# Swapping side chains on a minibinder for a MarR regulator

The surface this binder covered was mostly one face of a long helix, with a small patch from a second helix beside it. It belonged to a MarR family winged helix-turn-helix transcriptional regulator from Micrococcales, and the binder was an 81-residue miniprotein.

Target: MADALIPGMTTEQTRAWRALMGMTTWLPAALDIQLQRDAGISNAEYGALSALALAETRSMRLTELARMANSALSRISKMVSRFEEQGWVRREADPDDRRATRAVLTRDGYRKVAAATPDHVEFVQRLVFAALTPEQIRGLAEAAESITAAAGPDGACSSRMS

Starting binder: SAAENREAVRRMFKFFIDALLDDDEDDEDEEEEDRLFDAAWKEALEANGGIAKKYFGFTPKSAKELHKRLKKEYKERRRRR

A model of the two together, with the target as the first chain:
Amino acid sequence: MADALIPGMTTEQTRAWRALMGMTTWLPAALDIQLQRDAGISNAEYGALSALALAETRSMRLTELARMANSALSRISKMVSRFEEQGWVRREADPDDRRATRAVLTRDGYRKVAAATPDHVEFVQRLVFAALTPEQIRGLAEAAESITAAAGPDGACSSRMS
Amino acid sequence: SAAENREAVRRMFKFFIDALLDDDEDDEDEEEEDRLFDAAWKEALEANGGIAKKYFGFTPKSAKELHKRLKKEYKERRRRR
Repeated sequence: MADALIPGMTTEQTRAWRALMGMTTWLPAALDIQLQRDAGISNAEYGALSALALAETRSMRLTELARMANSALSRISKMVSRFEEQGWVRREADPDDRRATRAVLTRDGYRKVAAATPDHVEFVQRLVFAALTPEQIRGLAEAAESITAAAGPDGACSSRMS
Repeated sequence: SAAENREAVRRMFKFFIDALLDDDEDDEDEEEEDRLFDAAWKEALEANGGIAKKYFGFTPKSAKELHKRLKKEYKERRRRR
């Protein structure tokens, strides 16, 4: 028994909880460091740009981006403004609802995320998936999906948006 | 599985190639289309080939098959525009 028990948790729950808390602290920080070093953007920025790049119209309502990121709309709006300054995104009124604003990925934005992706994929493969068996990958997906469905806003913590 | 790996590699290459190819509908002949695609393929292979080999079992044989498939898909998309 390497670790002290947490009150209200079994031994196995304590072990899993510590691993989960460690990973959810460490992994985003590692992703930020890699992306900042190799592409000059944060993990949150890469996530937003990649979501736009994979969207059917290469565009998305700001409210949907905020929902996907589990983030305040004001924070997403500031991020989109930075993307506009870089020429990666432009804002447009939604053609089906003029009260809504869409972030539209430009060709430069698409090129940016595509250029960042090979090094990022290699990092994720090396850091996360190379250490896991196929069974562990399935188990991780199932566990994360169950937790996300129970805790996520509106079920918007769905495992995919592509 | 090998099928899942091939699909992951296909998505990786397509994503990169689509960034390099102009989506503007131009009056390009088939030889120009081939040349533009093959240049983009070469760049995609340089950027992604090592990763695809190391993590997804990508081989020279599967590379040739993917090259042919993605070029065909590209030409089909342009004709539908």

Every structure and binding change below came from a prediction model's assessment of the interface, and none was measured.

At the start, the binder's first helix lay against target residues A53 and R107 through P118, while its second helix covered P118 through R126. Each mutant was built on the best design so far, the incumbent, and compared with it. Swaps always refer to binder positions.

## L21D/I51H

The backbone of binder L21 hydrogen-bonded to target R107, and binder I51 rested on target P118 and E122. Swapping both was predicted to weaken binding sharply. The model could not place the mutant reliably. Each swap made a greasy side chain polar, and either could have been responsible.

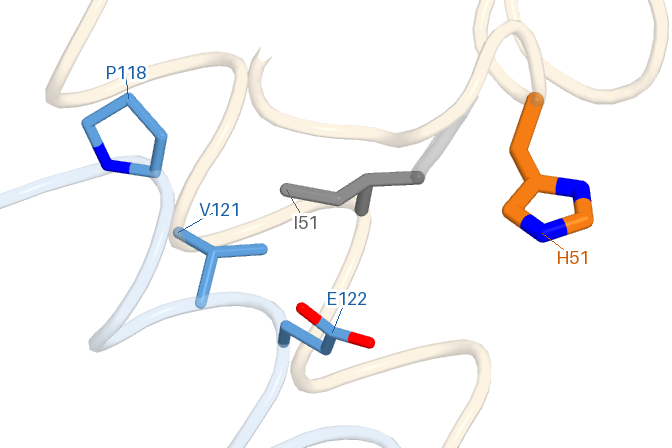
I51H overlaid on the earlier pose near P118, V121 and E122, with the old side chain gray, the new one orange and target residues blue. Dashes in these pictures mark polar contacts in a single prediction; the description keeps to bonds found in a majority of the models.

## F15L/A47R

Binder F15 nestled among target A53, Y110, V113, A114 and T117, with a backbone hydrogen bond to Y110. Binder A47 only grazed target P118. Predicted binding stayed about level, so the starting design remained the incumbent.

L15 kept Y110, A114 and T117 but lost the rest, while R47 leaned on P118 and formed a salt bridge with target D119. A gain may have offset a loss.

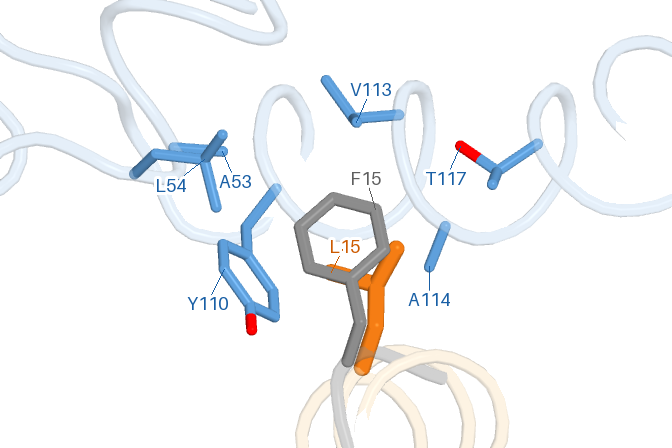
F15L among target A53, L54, Y110, V113, A114 and T117.

## F15R

Next, the same phenylalanine, in its largely nonpolar niche, became arginine. This was predicted to weaken binding greatly, and no dependable pose emerged. Burying a charge among alanine and valine side chains was probably too costly.

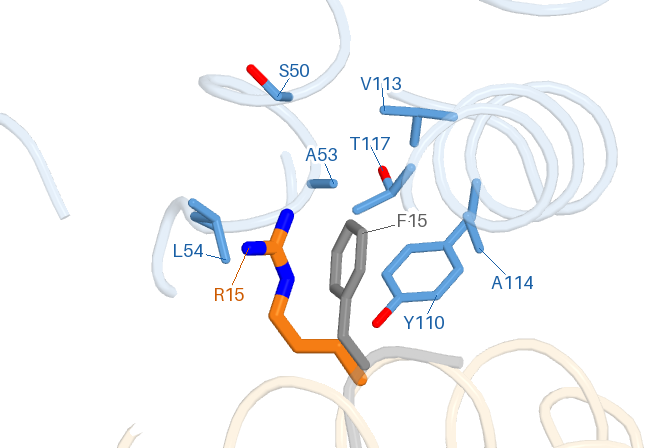
F15R overlaid on the earlier pose near target A53, Y110, V113 and T117.

## F16Y

Binder F16 lay against target A114 and P118. Adding a hydroxyl to its ring was predicted to strengthen binding substantially, and F16Y became the incumbent.

Y16 touched the same residues, so its contacts did not explain the gain. Tyrosine may suit a partly exposed position, where the ring can cover proline while the hydroxyl faces water. In this design, binder F15 also reached target L54, and binder Y55 hydrogen-bonded to target E122.

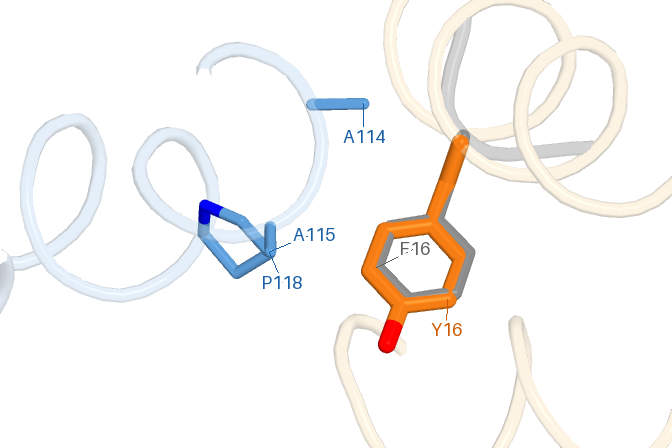
F16Y beside target A114, A115 and P118.

## A47H/Y55H

Binder A47 sat at the fringe of target P118, while Y55 combined its bond to E122 with packing against target Q125 and R126. With histidine at both positions, the model predicted much weaker binding.

H47 still only brushed P118, and H55 retained just Q125. Binder K54 gained a salt bridge with E122, but F15 lost target L54 and binder N48 lost P118. The smaller ring at 55 was a plausible cause, though it was not tested alone.

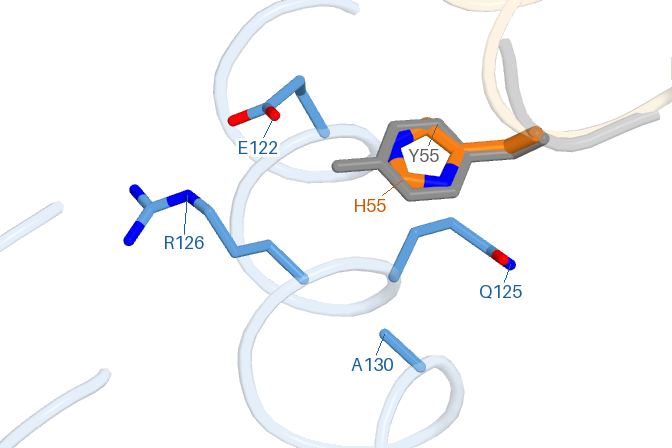
Y55H near target E122, Q125 and R126.

## F15W/Y55N

This mutant changed both ends of the interface: F15 in the niche by target A53 and L54, and Y55 on target E122, Q125 and R126. It was predicted to weaken binding severely, and its placement was uncertain. Tryptophan may have been too bulky, asparagine too short, or both.

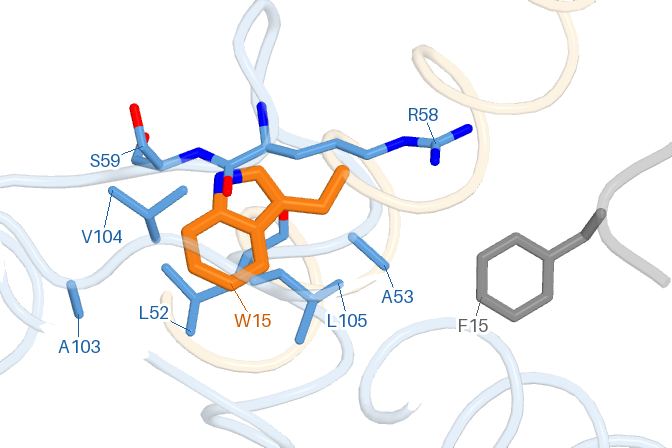
F15W overlaid on the earlier pose near target L52, A53, R58 and L105.

## F56Q

Binder F56 touched only target Q125. Replacing it with glutamine was predicted to weaken binding by a wide margin, leaving no trustworthy pose. So small a contact hardly accounted for that. The ring may also have supported the binder's own fold.

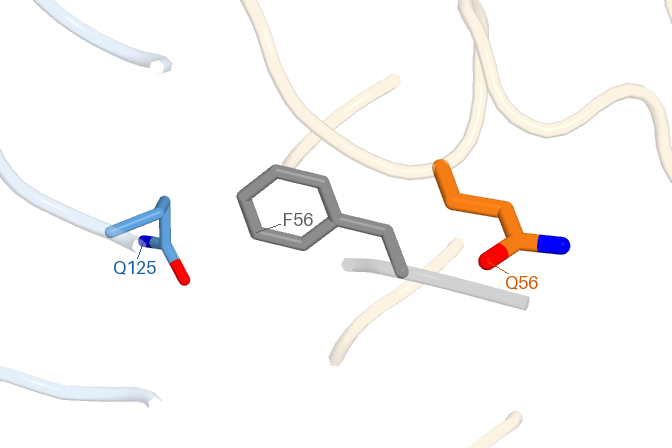
F56Q overlaid on the earlier pose beside target Q125.

## L20Q/L21P

Binder L20 skimmed target R107, the residue that bonded to L21's backbone in the starting design. The pair of swaps was predicted to weaken binding heavily. The model found no convincing arrangement for the complex. Proline lacks an amide hydrogen and restricts the backbone, so it may have distorted the end of the first helix, although L20Q could also have contributed.

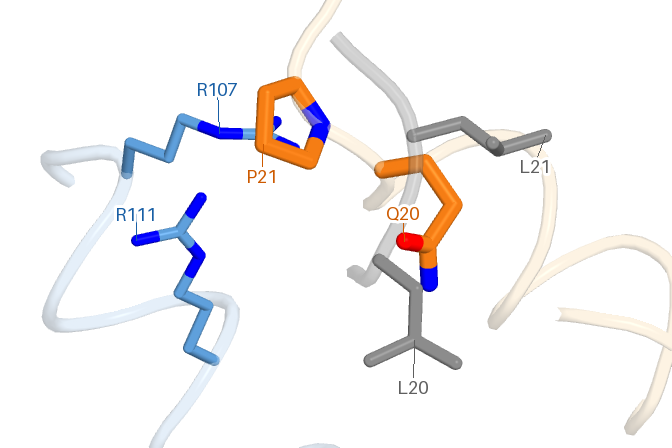
L20Q and L21P overlaid on the earlier pose near target R107 and R111.

## F15L

Leucine returned, this time alone and with Y16 present, replacing the ring that spanned target A53, L54, Y110, V113, A114 and T117. The swap was predicted to weaken binding.

L15 again reached only Y110, A114 and T117, and a new contact between binder M12 and target V121 did not make up the difference. Leucine apparently underfilled the niche. That fit the idea that R47 had compensated earlier, though the two mutants had different backgrounds.

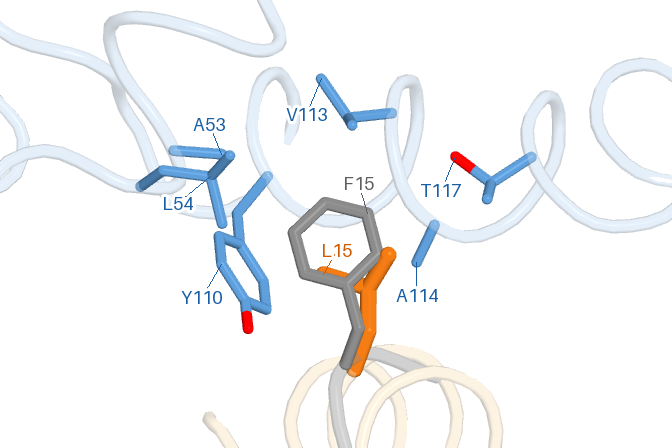
F15L with target A53, L54, Y110, V113, A114 and T117.

## D23G/E28M

Binder D23 and E28 lay in the acidic loop after the first helix, and neither had a lasting contact with the target. Together, the swaps were predicted to strengthen binding, and they joined F16Y in the incumbent.

The new residues made no steady contact either, but their neighbors changed. Binder L20's backbone bonded to target R111, and binder D22 gained a salt bridge with target R58 and contact with Y110. Meanwhile, F15 and D18 let go of Y110. Glycine's flexibility or the reduced negative charge may have let the loop settle differently, but neither swap could be credited alone.

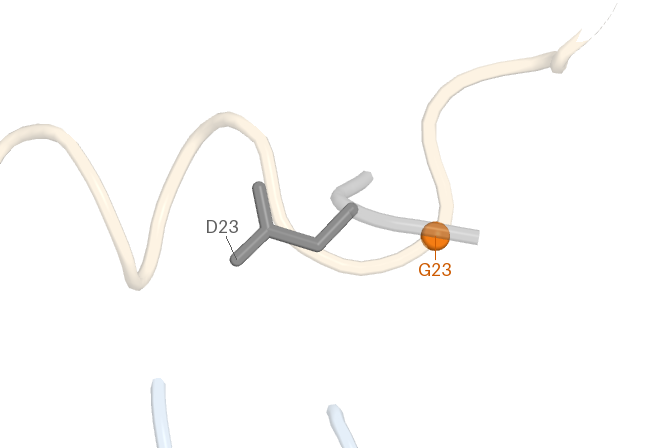
D23G with the old binder overlaid on the new pose and no target residue close enough to be drawn.

## A19Y/L20V

Binder A19 sat against target Y110, next to L20 and its backbone bond to R111. The prediction for this mutant was a steep weakening of binding.

Y19 spread over Y110, R111 and A114, and F15 and D18 regained Y110. However, V20 lost the backbone bond, Y16 lost A114, D22 lost Y110 and N48 lost P118. The large ring may have pried the binder away elsewhere, and valine is also less comfortable in a helix than leucine.

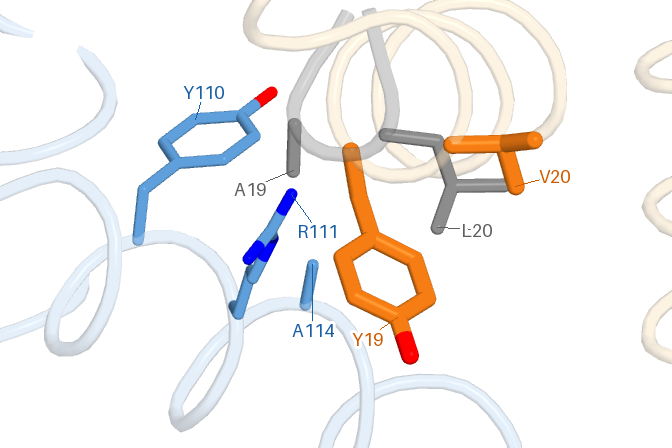
A19Y and L20V near target Y110, R111 and A114.

## A19Y/N48V

The swap of A19, on target Y110, was now paired with one at binder N48, which touched target P118. This was predicted to weaken binding drastically, with no well-defined pose. A19Y was the shared suspect in these two mutants, but N48V could have done its own harm.

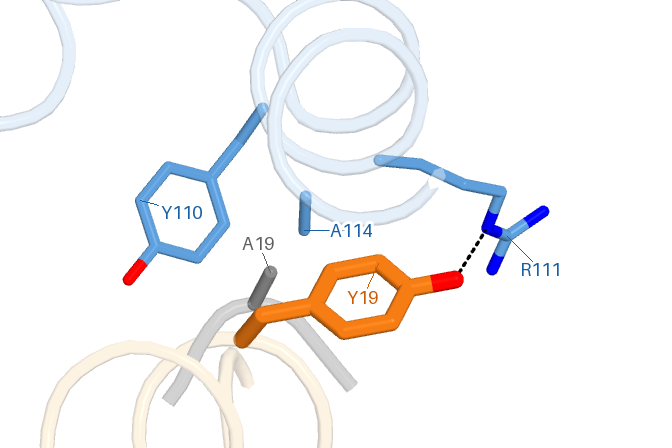
A19Y beside target Y110, R111 and A114.

## D22H

Binder D22 had a salt bridge with target R58, a backbone bond to R107 and contact with Y110. Histidine here was predicted to weaken binding.

H22 kept the backbone bond and Y110, added packing against R107, and held R58 by a hydrogen bond only. F15 also regained Y110. Histidine probably gave up the charge attraction without fitting well enough to repay it.

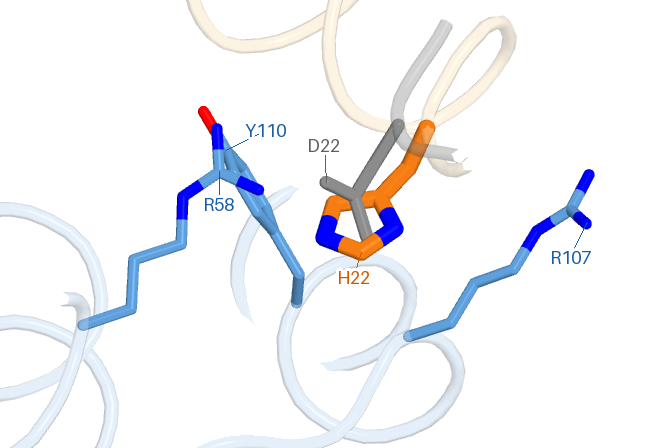
D22H among target R58, R107 and Y110.

## I51L

Binder I51, on target P118 and E122, became its isomer leucine. Predicted binding was essentially unchanged, and the incumbent stayed. L51 touched the same residues, although Y55 lost its packing on E122. The position seemed tolerant of a different nonpolar shape.

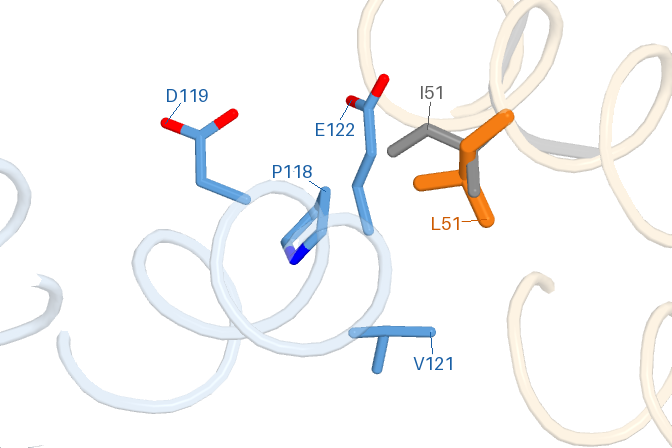
I51L near target P118, D119, V121 and E122.

## D22M/I51V

These swaps replaced D22, the partner of target R58, R107 and Y110, and trimmed I51 where it met P118 and E122. They were predicted to strengthen binding, and both were carried forward.

M22 gave up the salt bridge and backbone bond and lay along target T106, R107 and Y110. V51 kept only E122, while F15 and D18 returned to Y110. Flexible, nonpolar methionine may have fitted this surface better than histidine had, repaying the lost charge. Its effect was not separated from that of I51V.

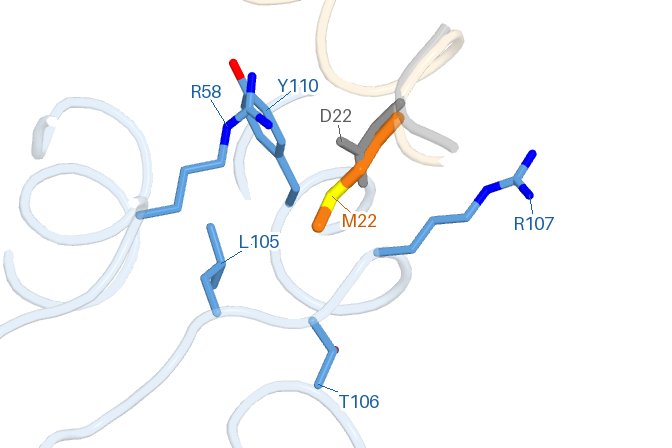
D22M near target R58, T106, R107 and Y110.

## D18Y/L20H

Binder D18 touched target Y110, and L20's backbone bonded to R111. Putting rings at both positions was predicted to weaken binding markedly.

The binder adopted a different pose, with Y18 on Y110 and A114, and H20 over at P118. That shift suggested the original arrangement could not accommodate one or both swaps.

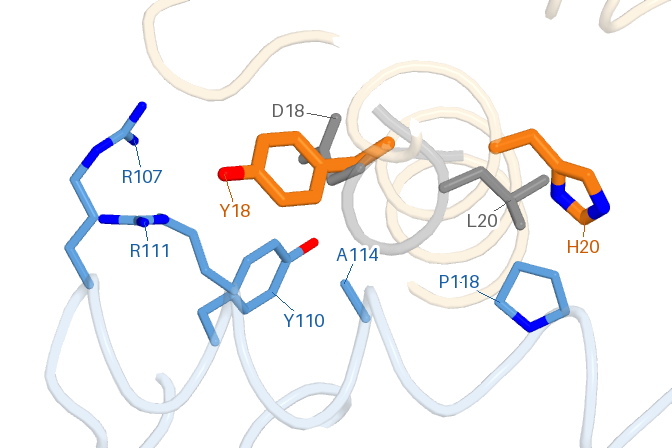
D18Y and L20H with the old binder overlaid on the new pose, near target Y110, R111, A114 and P118.

## A19W

Binder A19 was tucked against target Y110 and R111. Tryptophan in its place was predicted to weaken binding dramatically, and the model could not settle on a pose. Along with both A19Y mutants, this suggested that the helices approached too closely here to admit a large ring.

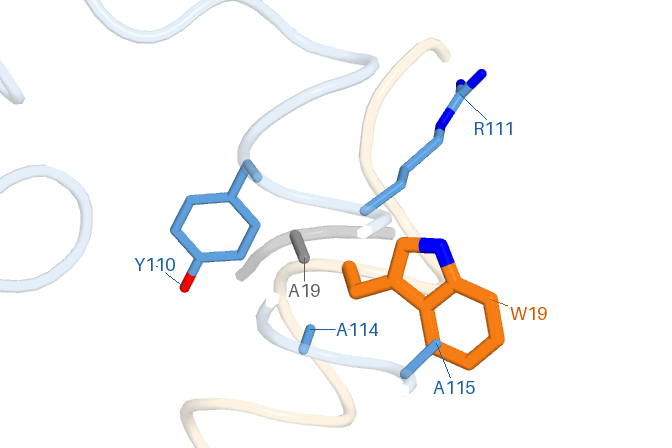
A19W near target Y110, R111, A114 and A115.

## The resulting design

The best design overall carried F16Y/D22M/D23G/E28M/I51V. It had a confidently modeled interface and was predicted to bind much more strongly than the starting binder.

Final binder: SAAENREAVRRMFKFYIDALLMGDEDDMDEEEEDRLFDAAWKEALEANGGVAKKYFGFTPKSAKELHKRLKKEYKERRRRR

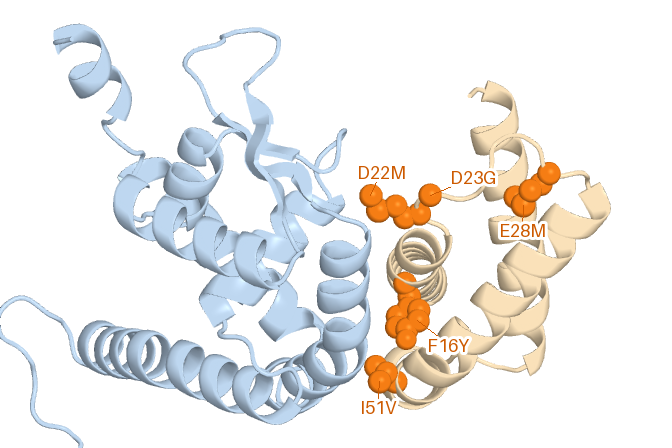
The final complex, with the target pale blue, the binder pale orange and side chains that differ from the start as orange spheres.

## What this target wants

The predictions favored three neighboring side chains on the binder's first helix. Phenylalanine at 15 filled the niche around target A53, L54, V113 and T117, where leucine seemed too small and arginine unsuitable. Tyrosine at 16 covered A114 and P118, and was the only swap to improve predicted binding by itself. Alanine at 19 allowed a close approach to Y110 and R111, and every large ring tried there fared poorly.

On the second helix, the predictions favored keeping Y55 and F56 over target E122, Q125 and R126. Position 51 accepted isoleucine, leucine or valine. In the loop, they favored methionine at 22 against target T106, R107 and Y110, and G23 with M28, though these gains all came from paired swaps.

The changes to avoid, by these predictions, were charge at 15, bulk at 19 and smaller polar residues in place of the rings at 55 and 56. Positions 20 and 21, whose backbones bonded to target arginines, also called for caution, since every mutant that altered either leucine was predicted to bind far more weakly.